# Mutating a helical minibinder against SdhE

The starting design was a 65-residue minibinder that laid two helices against the FAD assembly factor SdhE from Alphaproteobacteria.

Target sequence: MALNKRRKRLQFRCWHRGSREADLLLGLFADKYLADMNISDLEDLENISDCDDQDIWDWVTGATPIPVEISHTMVSNLRSICTNISRK

Starting design: SALEEKRRELEREKEEFLALFRRRFRERGYSEEHAREMIEMLENLVDIYIERLLEEIEEEAEAAQ

This is the structural model for those sequences.
């Protein structure tokens, strides 16, 4: 019950960032993986979703180091949705 | 066909979207290397989104028959 409300709130936040590029990154990732995330993964994604969109993109692209309080594994998972797709 | 016209529309919107973000990434001070990588990543995401939209349209049309 509380976990389902938490998932729905996070999915909404991922799709409503206020910038289209962040909506696509976080929203598509959430659509694919959120239902299967355990509570630790949810917390990691929530922590990322609380950050500014520019910071998230800088981490995903490697432009800046990932802060210690941000899950490096979750950032890597976000990057993988952008890089595992054939370009053709 | 209607699906082909929708695809062309979405592809045109994709190109406009990517051009906008090339400008925005430069304004935010990203290096050319990272802006290029971000644009490639965005293009992949947009392609996923377009294919999902087209599949949903096709499924709705088939269900309506």
């Amino acid at each position: 019950m509380a976990l389902n409300k938490r998932r729905k709130r996070l999915q909404f936040r991922c799709w409503h960032r206020g910038s289209r590029e962040a909506d696509l990154l976080l929203g598509l990732f959430a659509d694919k993986y959120l239902a299967d995330m355990n509570i630790s993964d949810l917390e990691d994604l929530e922590n990322i979703s609380d950050c500014d969109d520019q910071d998230i993109w800088d981490w995903v692209t490697g432009a800046t180091p990932i802060p210690v309080e941000i899950s490096h594994t979750m950032v890597s998972n976000l990057r993988s949705i952008c890089t595992n797709i054939s370009r053709k | 066909s209607a699906l082909e016209e929708k695809r062309r529309e979405l592809e045109r919107e994709k190109e406009e979207f990517l051009a906008l973000f090339r400008r925005r990434f430069r304004e935010r001070g990203y290096s050319e290397e990272h802006a290029r990588e971000m644009i490639e990543m965005l293009e992949n995401l947009v392609d996923i989104y377009i294919e999902r939209l087209l599949e949903e349209i096709e499924e709705e049309a088939e269900a309506a028959q």

All structures and outcomes here were computed, and none was confirmed by experiment.

The binder's second helix set Met38, Met41, Leu42, Leu45 and Tyr49 along a largely hydrophobic target surface that included Leu24, Leu28, Trp57, Thr61 and Cys82. Its first helix brought Phe17 and Phe21 to the target's charged pair, Arg20 and Glu21, while Tyr30 in the connecting loop hydrogen-bonded to target Asp58. Each mutant was made from, and compared with, the best design so far, called the working design.

1. His34Met/Met41Val changed two residues on the second helix: His34 lay against target Thr61 and Ala63, and Met41 against Thr61, Arg79 and Cys82. The pair was predicted to be severely damaging. The binder could not be placed reliably, so no contacts were available to explain the loss.

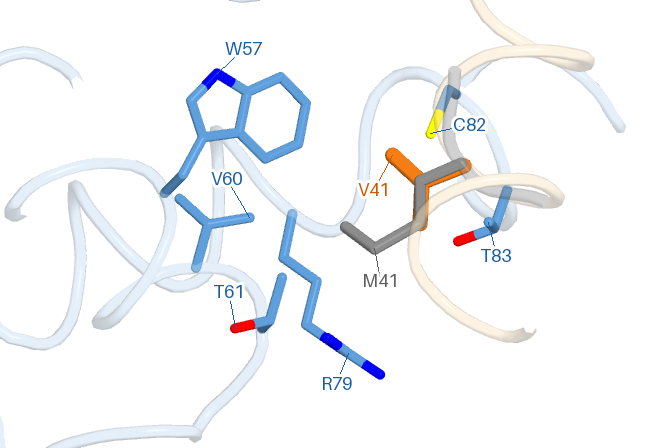
Met41Val near target Trp57, Thr61 and Cys82, with the old side chain gray, the new one orange and target residues blue. Dashes in these pictures mark polar contacts in a single prediction; some don't hold up in repeat predictions, and the text doesn't count them.

2. Met41Phe/Leu45Phe put aromatic rings at the center of the interface, where Leu45 nestled among target Leu24, Leu25, Leu28, Trp57 and Cys82. This mutant was far inferior by the score. No dependable binding arrangement emerged; one or both rings may have been too bulky.

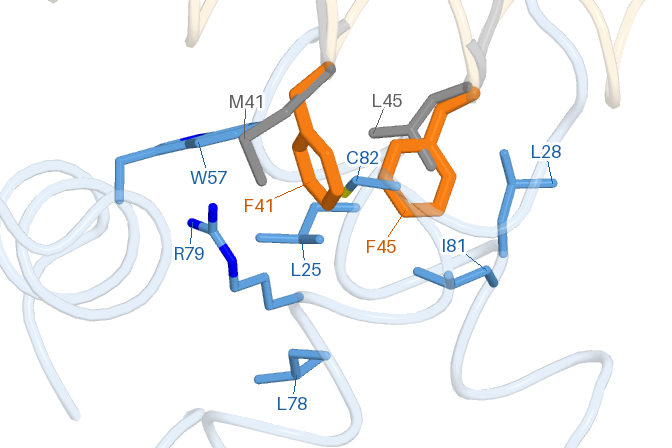
Leu45Phe and Met41Phe, overlaid on the earlier design's pose, near target Leu25, Leu28, Trp57 and Cys82.

3. Leu42Asn replaced a leucine touching target Glu21 and Trp57 with a polar amide. It was predicted to be tolerated but was not kept. Asn42 reached the same two residues, suggesting that this partly polar spot did not require a hydrophobic side chain.

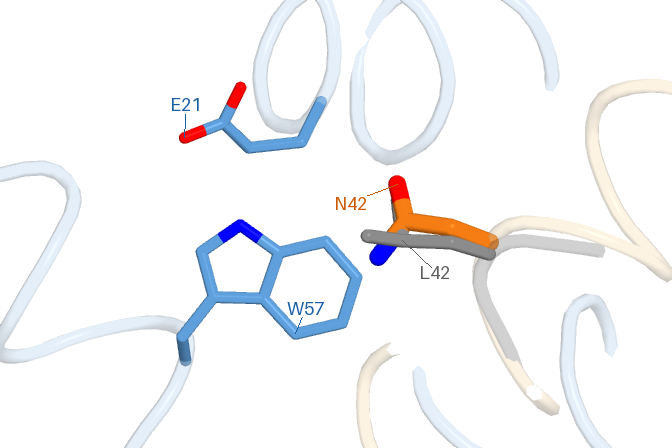
Leu42Asn beside target Glu21 and Trp57.

4. Phe17Val shrank a first-helix residue that rested on target Arg20, Glu21 and Leu24. The score hardly moved, and the working design stayed. Val17 touched only Arg20, so the ring's broader coverage apparently contributed little.

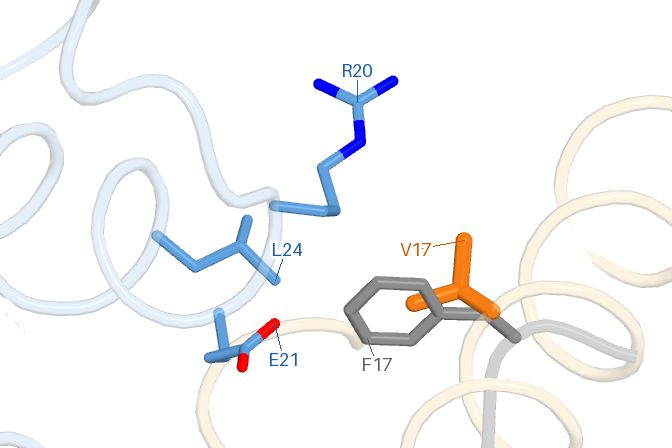
Phe17Val with target Arg20, Glu21 and Leu24.

5. Phe25Tyr added a hydroxyl to a first-helix ring that had no consistent contact with the target. It was predicted to stabilize the complex greatly, and the mutant became the working design. Tyr25 leaned on target Glu21 and hydrogen-bonded to both Glu21 and Trp57. A hydroxyl can donate a hydrogen bond to a carboxylate while accepting one from an indole NH, and such a bridge probably explained the gain.

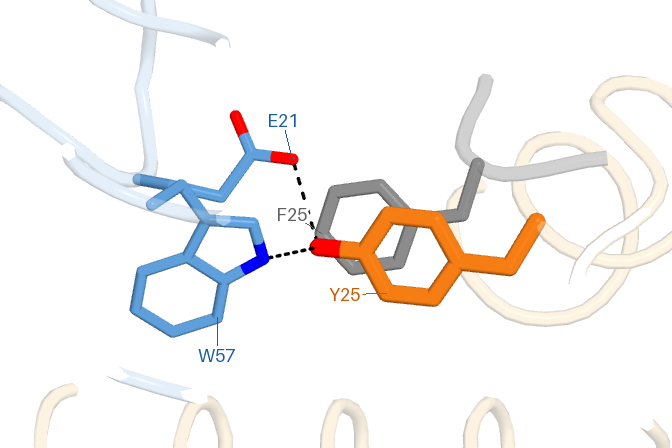
Phe25Tyr with target Glu21 and Trp57.

6. Phe17Glu/Tyr49His replaced two aromatics: Phe17 now touched target Arg20 and Leu24, while Tyr49 met Trp15, Leu24 and Leu28. The pair was predicted to be advantageous, and both mutations were carried forward. Glu17 formed a salt bridge with Arg20, and His49 kept the leucines but let go of Trp15. Charge pairing was a plausible source of the benefit, though neither mutation was tested alone.

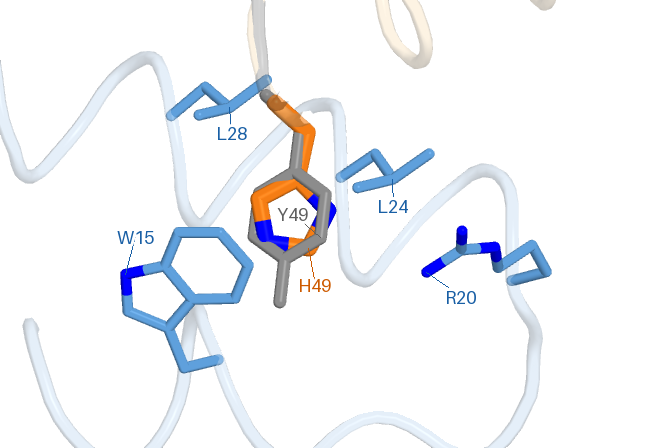
Tyr49His near target Trp15, Arg20, Leu24 and Leu28.

7. Met38Asp/Leu42Phe altered two neighbors of target Trp57, with Met38 also touching Thr61 and Leu42 also touching Glu21. The combination was expected to hurt and was dropped. Asp38 lost Trp57, Phe42 extended to target Arg20, and binder Tyr25 lost its hydrogen bond to Glu21. Disturbed packing around the tryptophan and the broken bridge may both have contributed.

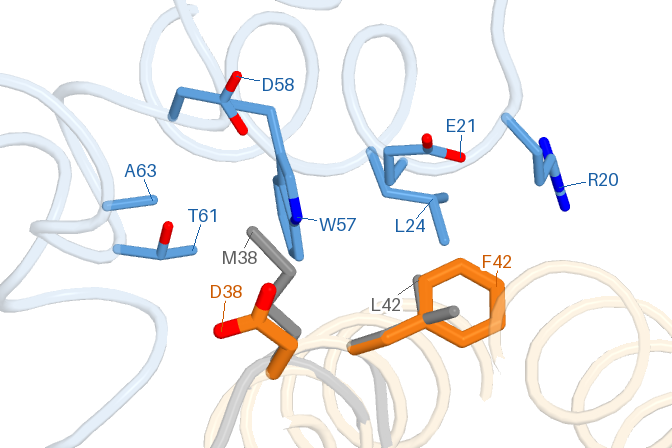
Leu42Phe and Met38Asp with target Arg20, Glu21, Trp57 and Thr61.

8. Ile39Ala/Met41Leu trimmed a second-helix isoleucine with no regular target partner and swapped the methionine lying against target Trp57, Thr61, Cys82 and Thr83. By the score, the result was far inferior. Leu41 retained all but Thr83, so the contacts hardly explained so large a drop. Branched leucine may have fitted less well, or Ile39 may have supported the binder's own fold.

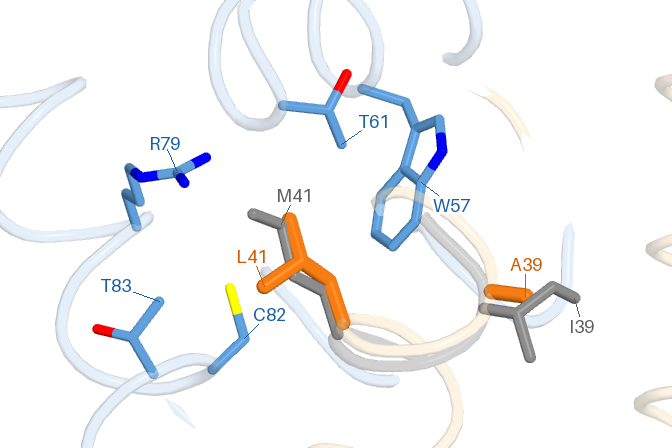
Met41Leu and Ile39Ala with target Trp57, Thr61, Cys82 and Thr83.

9. Tyr25Met removed the ring and hydroxyl linking target Glu21 and Trp57. It was predicted to destabilize the complex, so tyrosine stayed. Met25 made no lasting target contact, much like the original phenylalanine, which supported the idea that the hydroxyl was what mattered here.

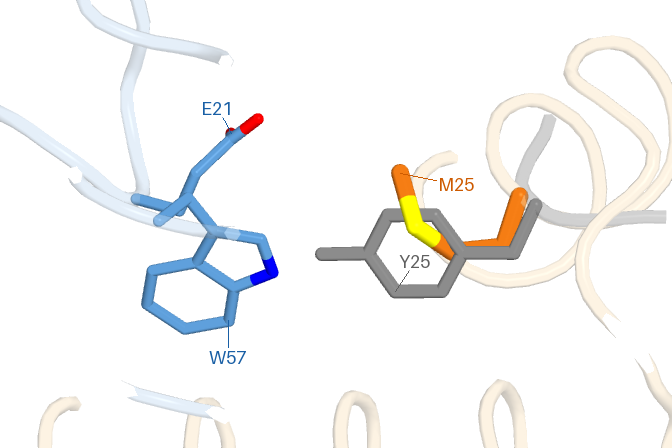
Tyr25Met beside target Glu21 and Trp57.

10. Arg24Lys/Val46Leu changed a first-helix arginine with no persistent target contact and a second-helix valine that grazed target Leu24. The predicted effect was neutral, and neither was kept. Lys24 formed a salt bridge with target Glu21, and Leu46 settled against Leu24, but these extra contacts seemed to add little overall.

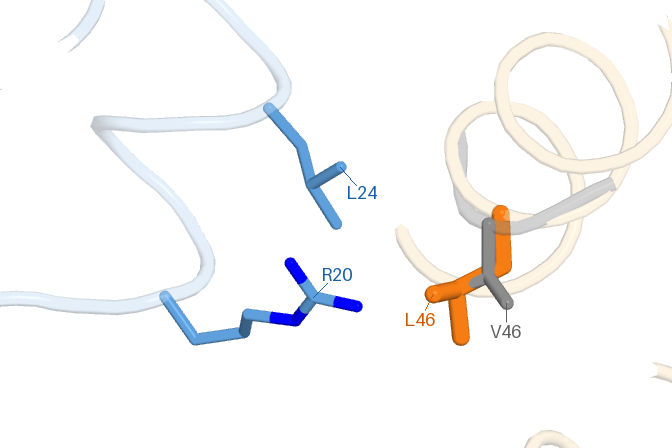
Val46Leu near target Arg20 and Leu24.

11. Glu32Pro/Arg36Glu altered two residues early in the second helix, neither engaged with the target. The mutant scored about level with the working design, which was retained. Both new residues also stayed clear of the interface, and proline was probably accepted because it disrupts little in a helix's first turn.

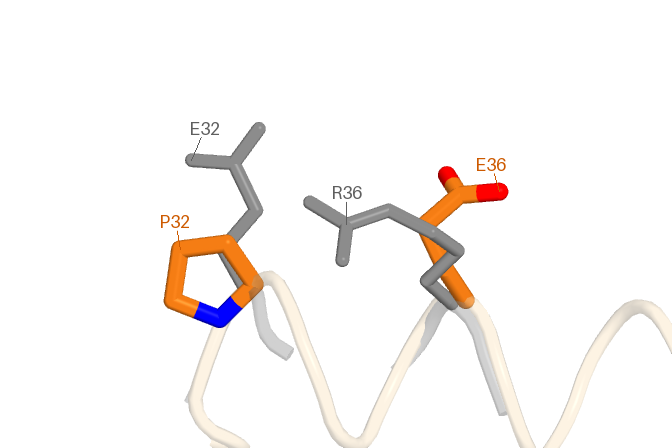
Glu32Pro and Arg36Glu, with no target residue near enough to draw.

12. Glu16Val removed a charge from a first-helix position outside the interface. It was expected neither to help nor to hurt, and was left behind. Val16 found no target partner either, which likely accounted for the indifference.

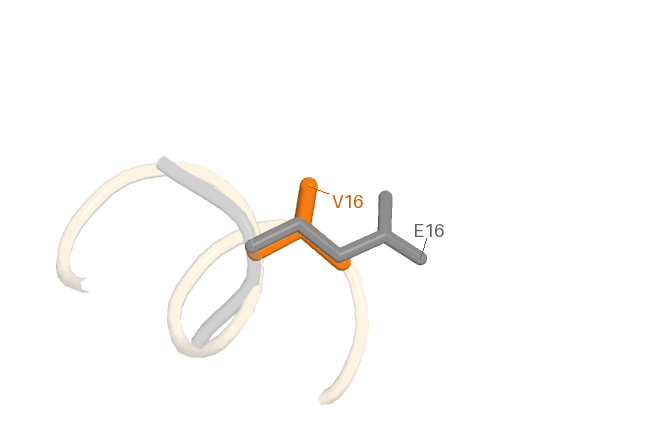
Glu16Val, with no target residue close enough to show.

13. Met38Asp, this time alone, replaced the methionine resting on target Trp57 and Thr61. It was predicted to be highly damaging. Asp38 kept Thr61 and traded packing against Trp57 for a hydrogen bond, while binder Tyr25 again lost Glu21. A short, charged side chain was probably a poor substitute for nonpolar cover, especially near target Asp58. The milder loss in mutant 7 hinted that Phe42 had partly compensated.

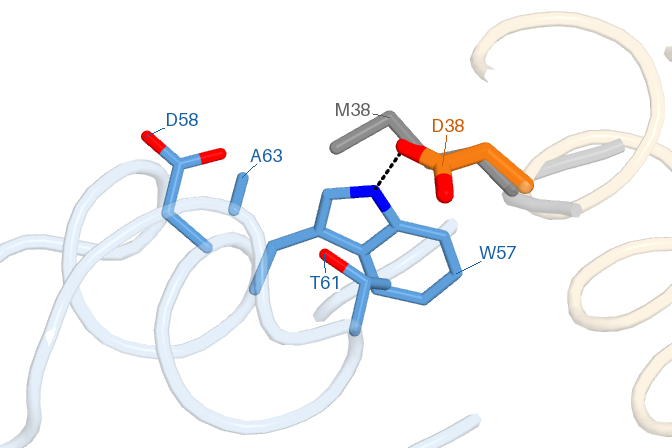
Met38Asp among target Trp57, Asp58, Thr61 and Ala63.

14. Ile48Gln made a second-helix residue polar where it touched target Leu28. The change was predicted to be tolerated and was not adopted. Gln48 instead hydrogen-bonded to the backbone of target Ile81, perhaps exchanging one modest interaction for another.

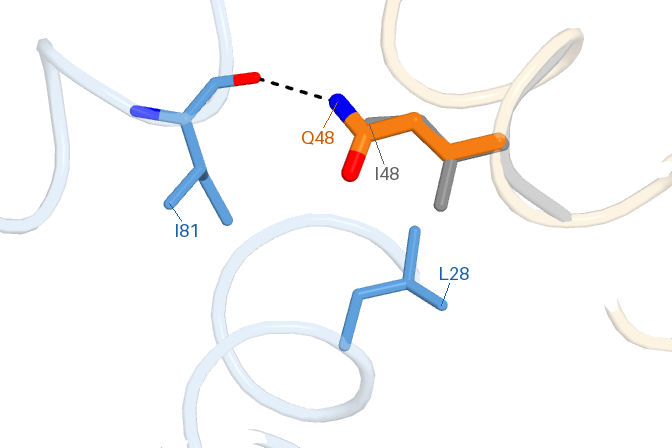
Ile48Gln with target Leu28 and Ile81.

15. Glu17Tyr/His34Trp replaced the salt-bridge partner of target Arg20 and a histidine that lay along target Thr61, Gly62 and Ala63, hydrogen-bonding to Thr61 and the Ala63 backbone. The pair was expected to hurt badly. Tyr17 gave up the salt bridge and hydrogen-bonded to target Glu21, which binder Tyr25 released. Trp34 kept the histidine's packing without its hydrogen bonds. Competition for Glu21 or tryptophan's bulk could have been responsible, and the two could not be separated.

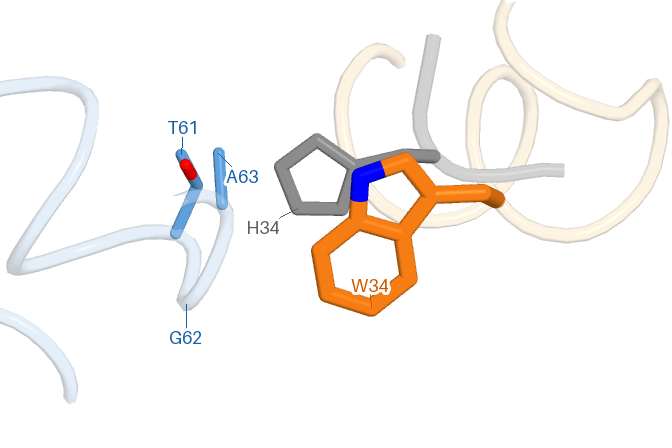
His34Trp beside target Thr61, Gly62 and Ala63.

16. His49Ile put an aliphatic side chain where histidine met target Leu24 and Leu28. The score was essentially unchanged, and histidine remained. Ile49 touched both leucines too, suggesting that this patch did not depend on histidine's particular chemistry.

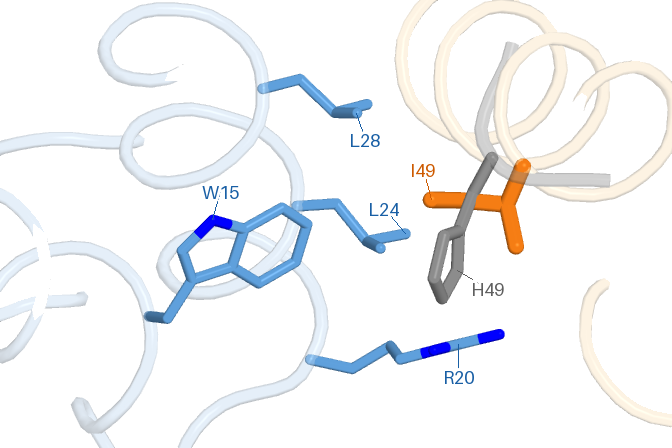
His49Ile near target Trp15, Arg20, Leu24 and Leu28.

17. His34Val shortened the residue that packed and hydrogen-bonded along target Thr61 to Ala63. It was predicted to be tolerated, though it was not carried forward. Val34 only brushed Ala63, while binder Met41 picked up target Val60 and Arg79. The histidine's hydrogen bonds therefore looked dispensable, and their loss alone was unlikely to explain mutant 15.

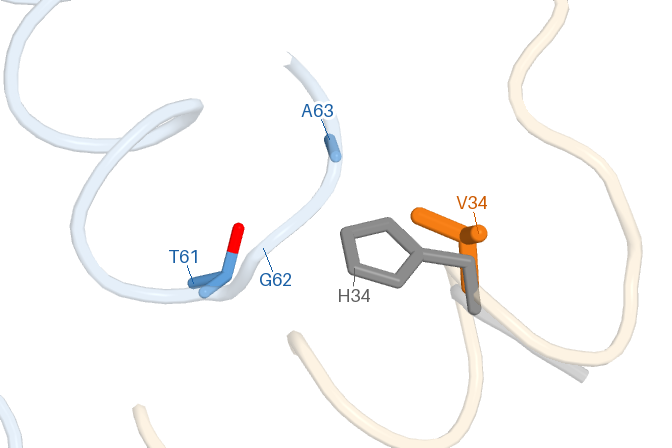
His34Val beside target Thr61, Gly62 and Ala63.

18. Val46Tyr placed a large ring where valine made only glancing contact with target Leu24. The mutant was inferior by the score. Tyr46 lay against Leu24 and Arg20 and hydrogen-bonded to the arginine, but binder Glu17 lost its salt bridge and Tyr25 its bond to Glu21. Since leucine had been accepted here, the larger tyrosine probably displaced more useful interactions.

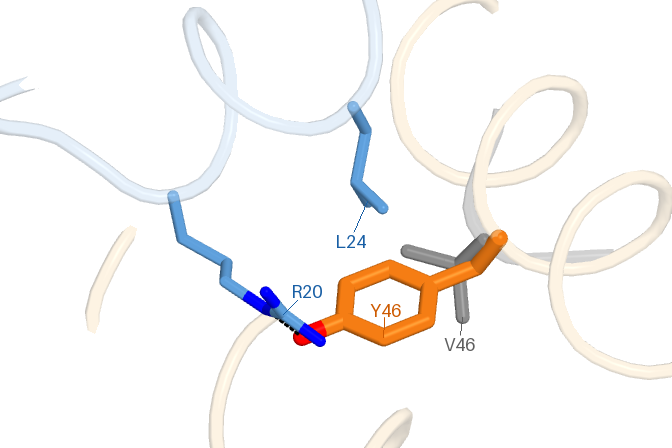
Val46Tyr with target Arg20 and Leu24.

The best design overall was mutant 6, carrying Phe17Glu/Phe25Tyr/Tyr49His. It was far superior to the start by the score, and its interface was predicted with confidence.

Final design: SALEEKRRELEREKEEELALFRRRYRERGYSEEHAREMIEMLENLVDIHIERLLEEIEEEAEAAQ

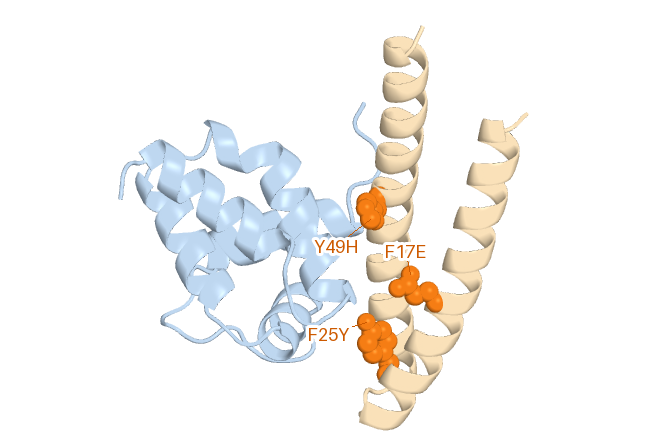
The final complex, with the target pale blue, the binder pale orange and the side chains of Phe17Glu/Phe25Tyr/Tyr49His as orange spheres.

Against SdhE, the predictions favored a hydrophobic helix face flanked by well-placed polar groups. The clearest preference was for tyrosine at binder position 25, bridging target Glu21 and Trp57. Binder Met38, Met41 and Leu45 formed the nonpolar core around Trp57, although only position 38 was tested alone. Glutamate at 17, facing target Arg20, was favored together with histidine at 49, where isoleucine served equally well. Positions 34, 42 and 48 each accepted a quite different side chain, and mutations at 16, 32 and 36 made little difference.

The predictions argued against aspartate at 38, tyrosine at 46 and the Tyr17/Trp34 pairing, and every mutant that replaced Met41 fared much worse. New contacts generally did not pay when they came at the cost of the hydrogen bond between binder Tyr25 and target Glu21.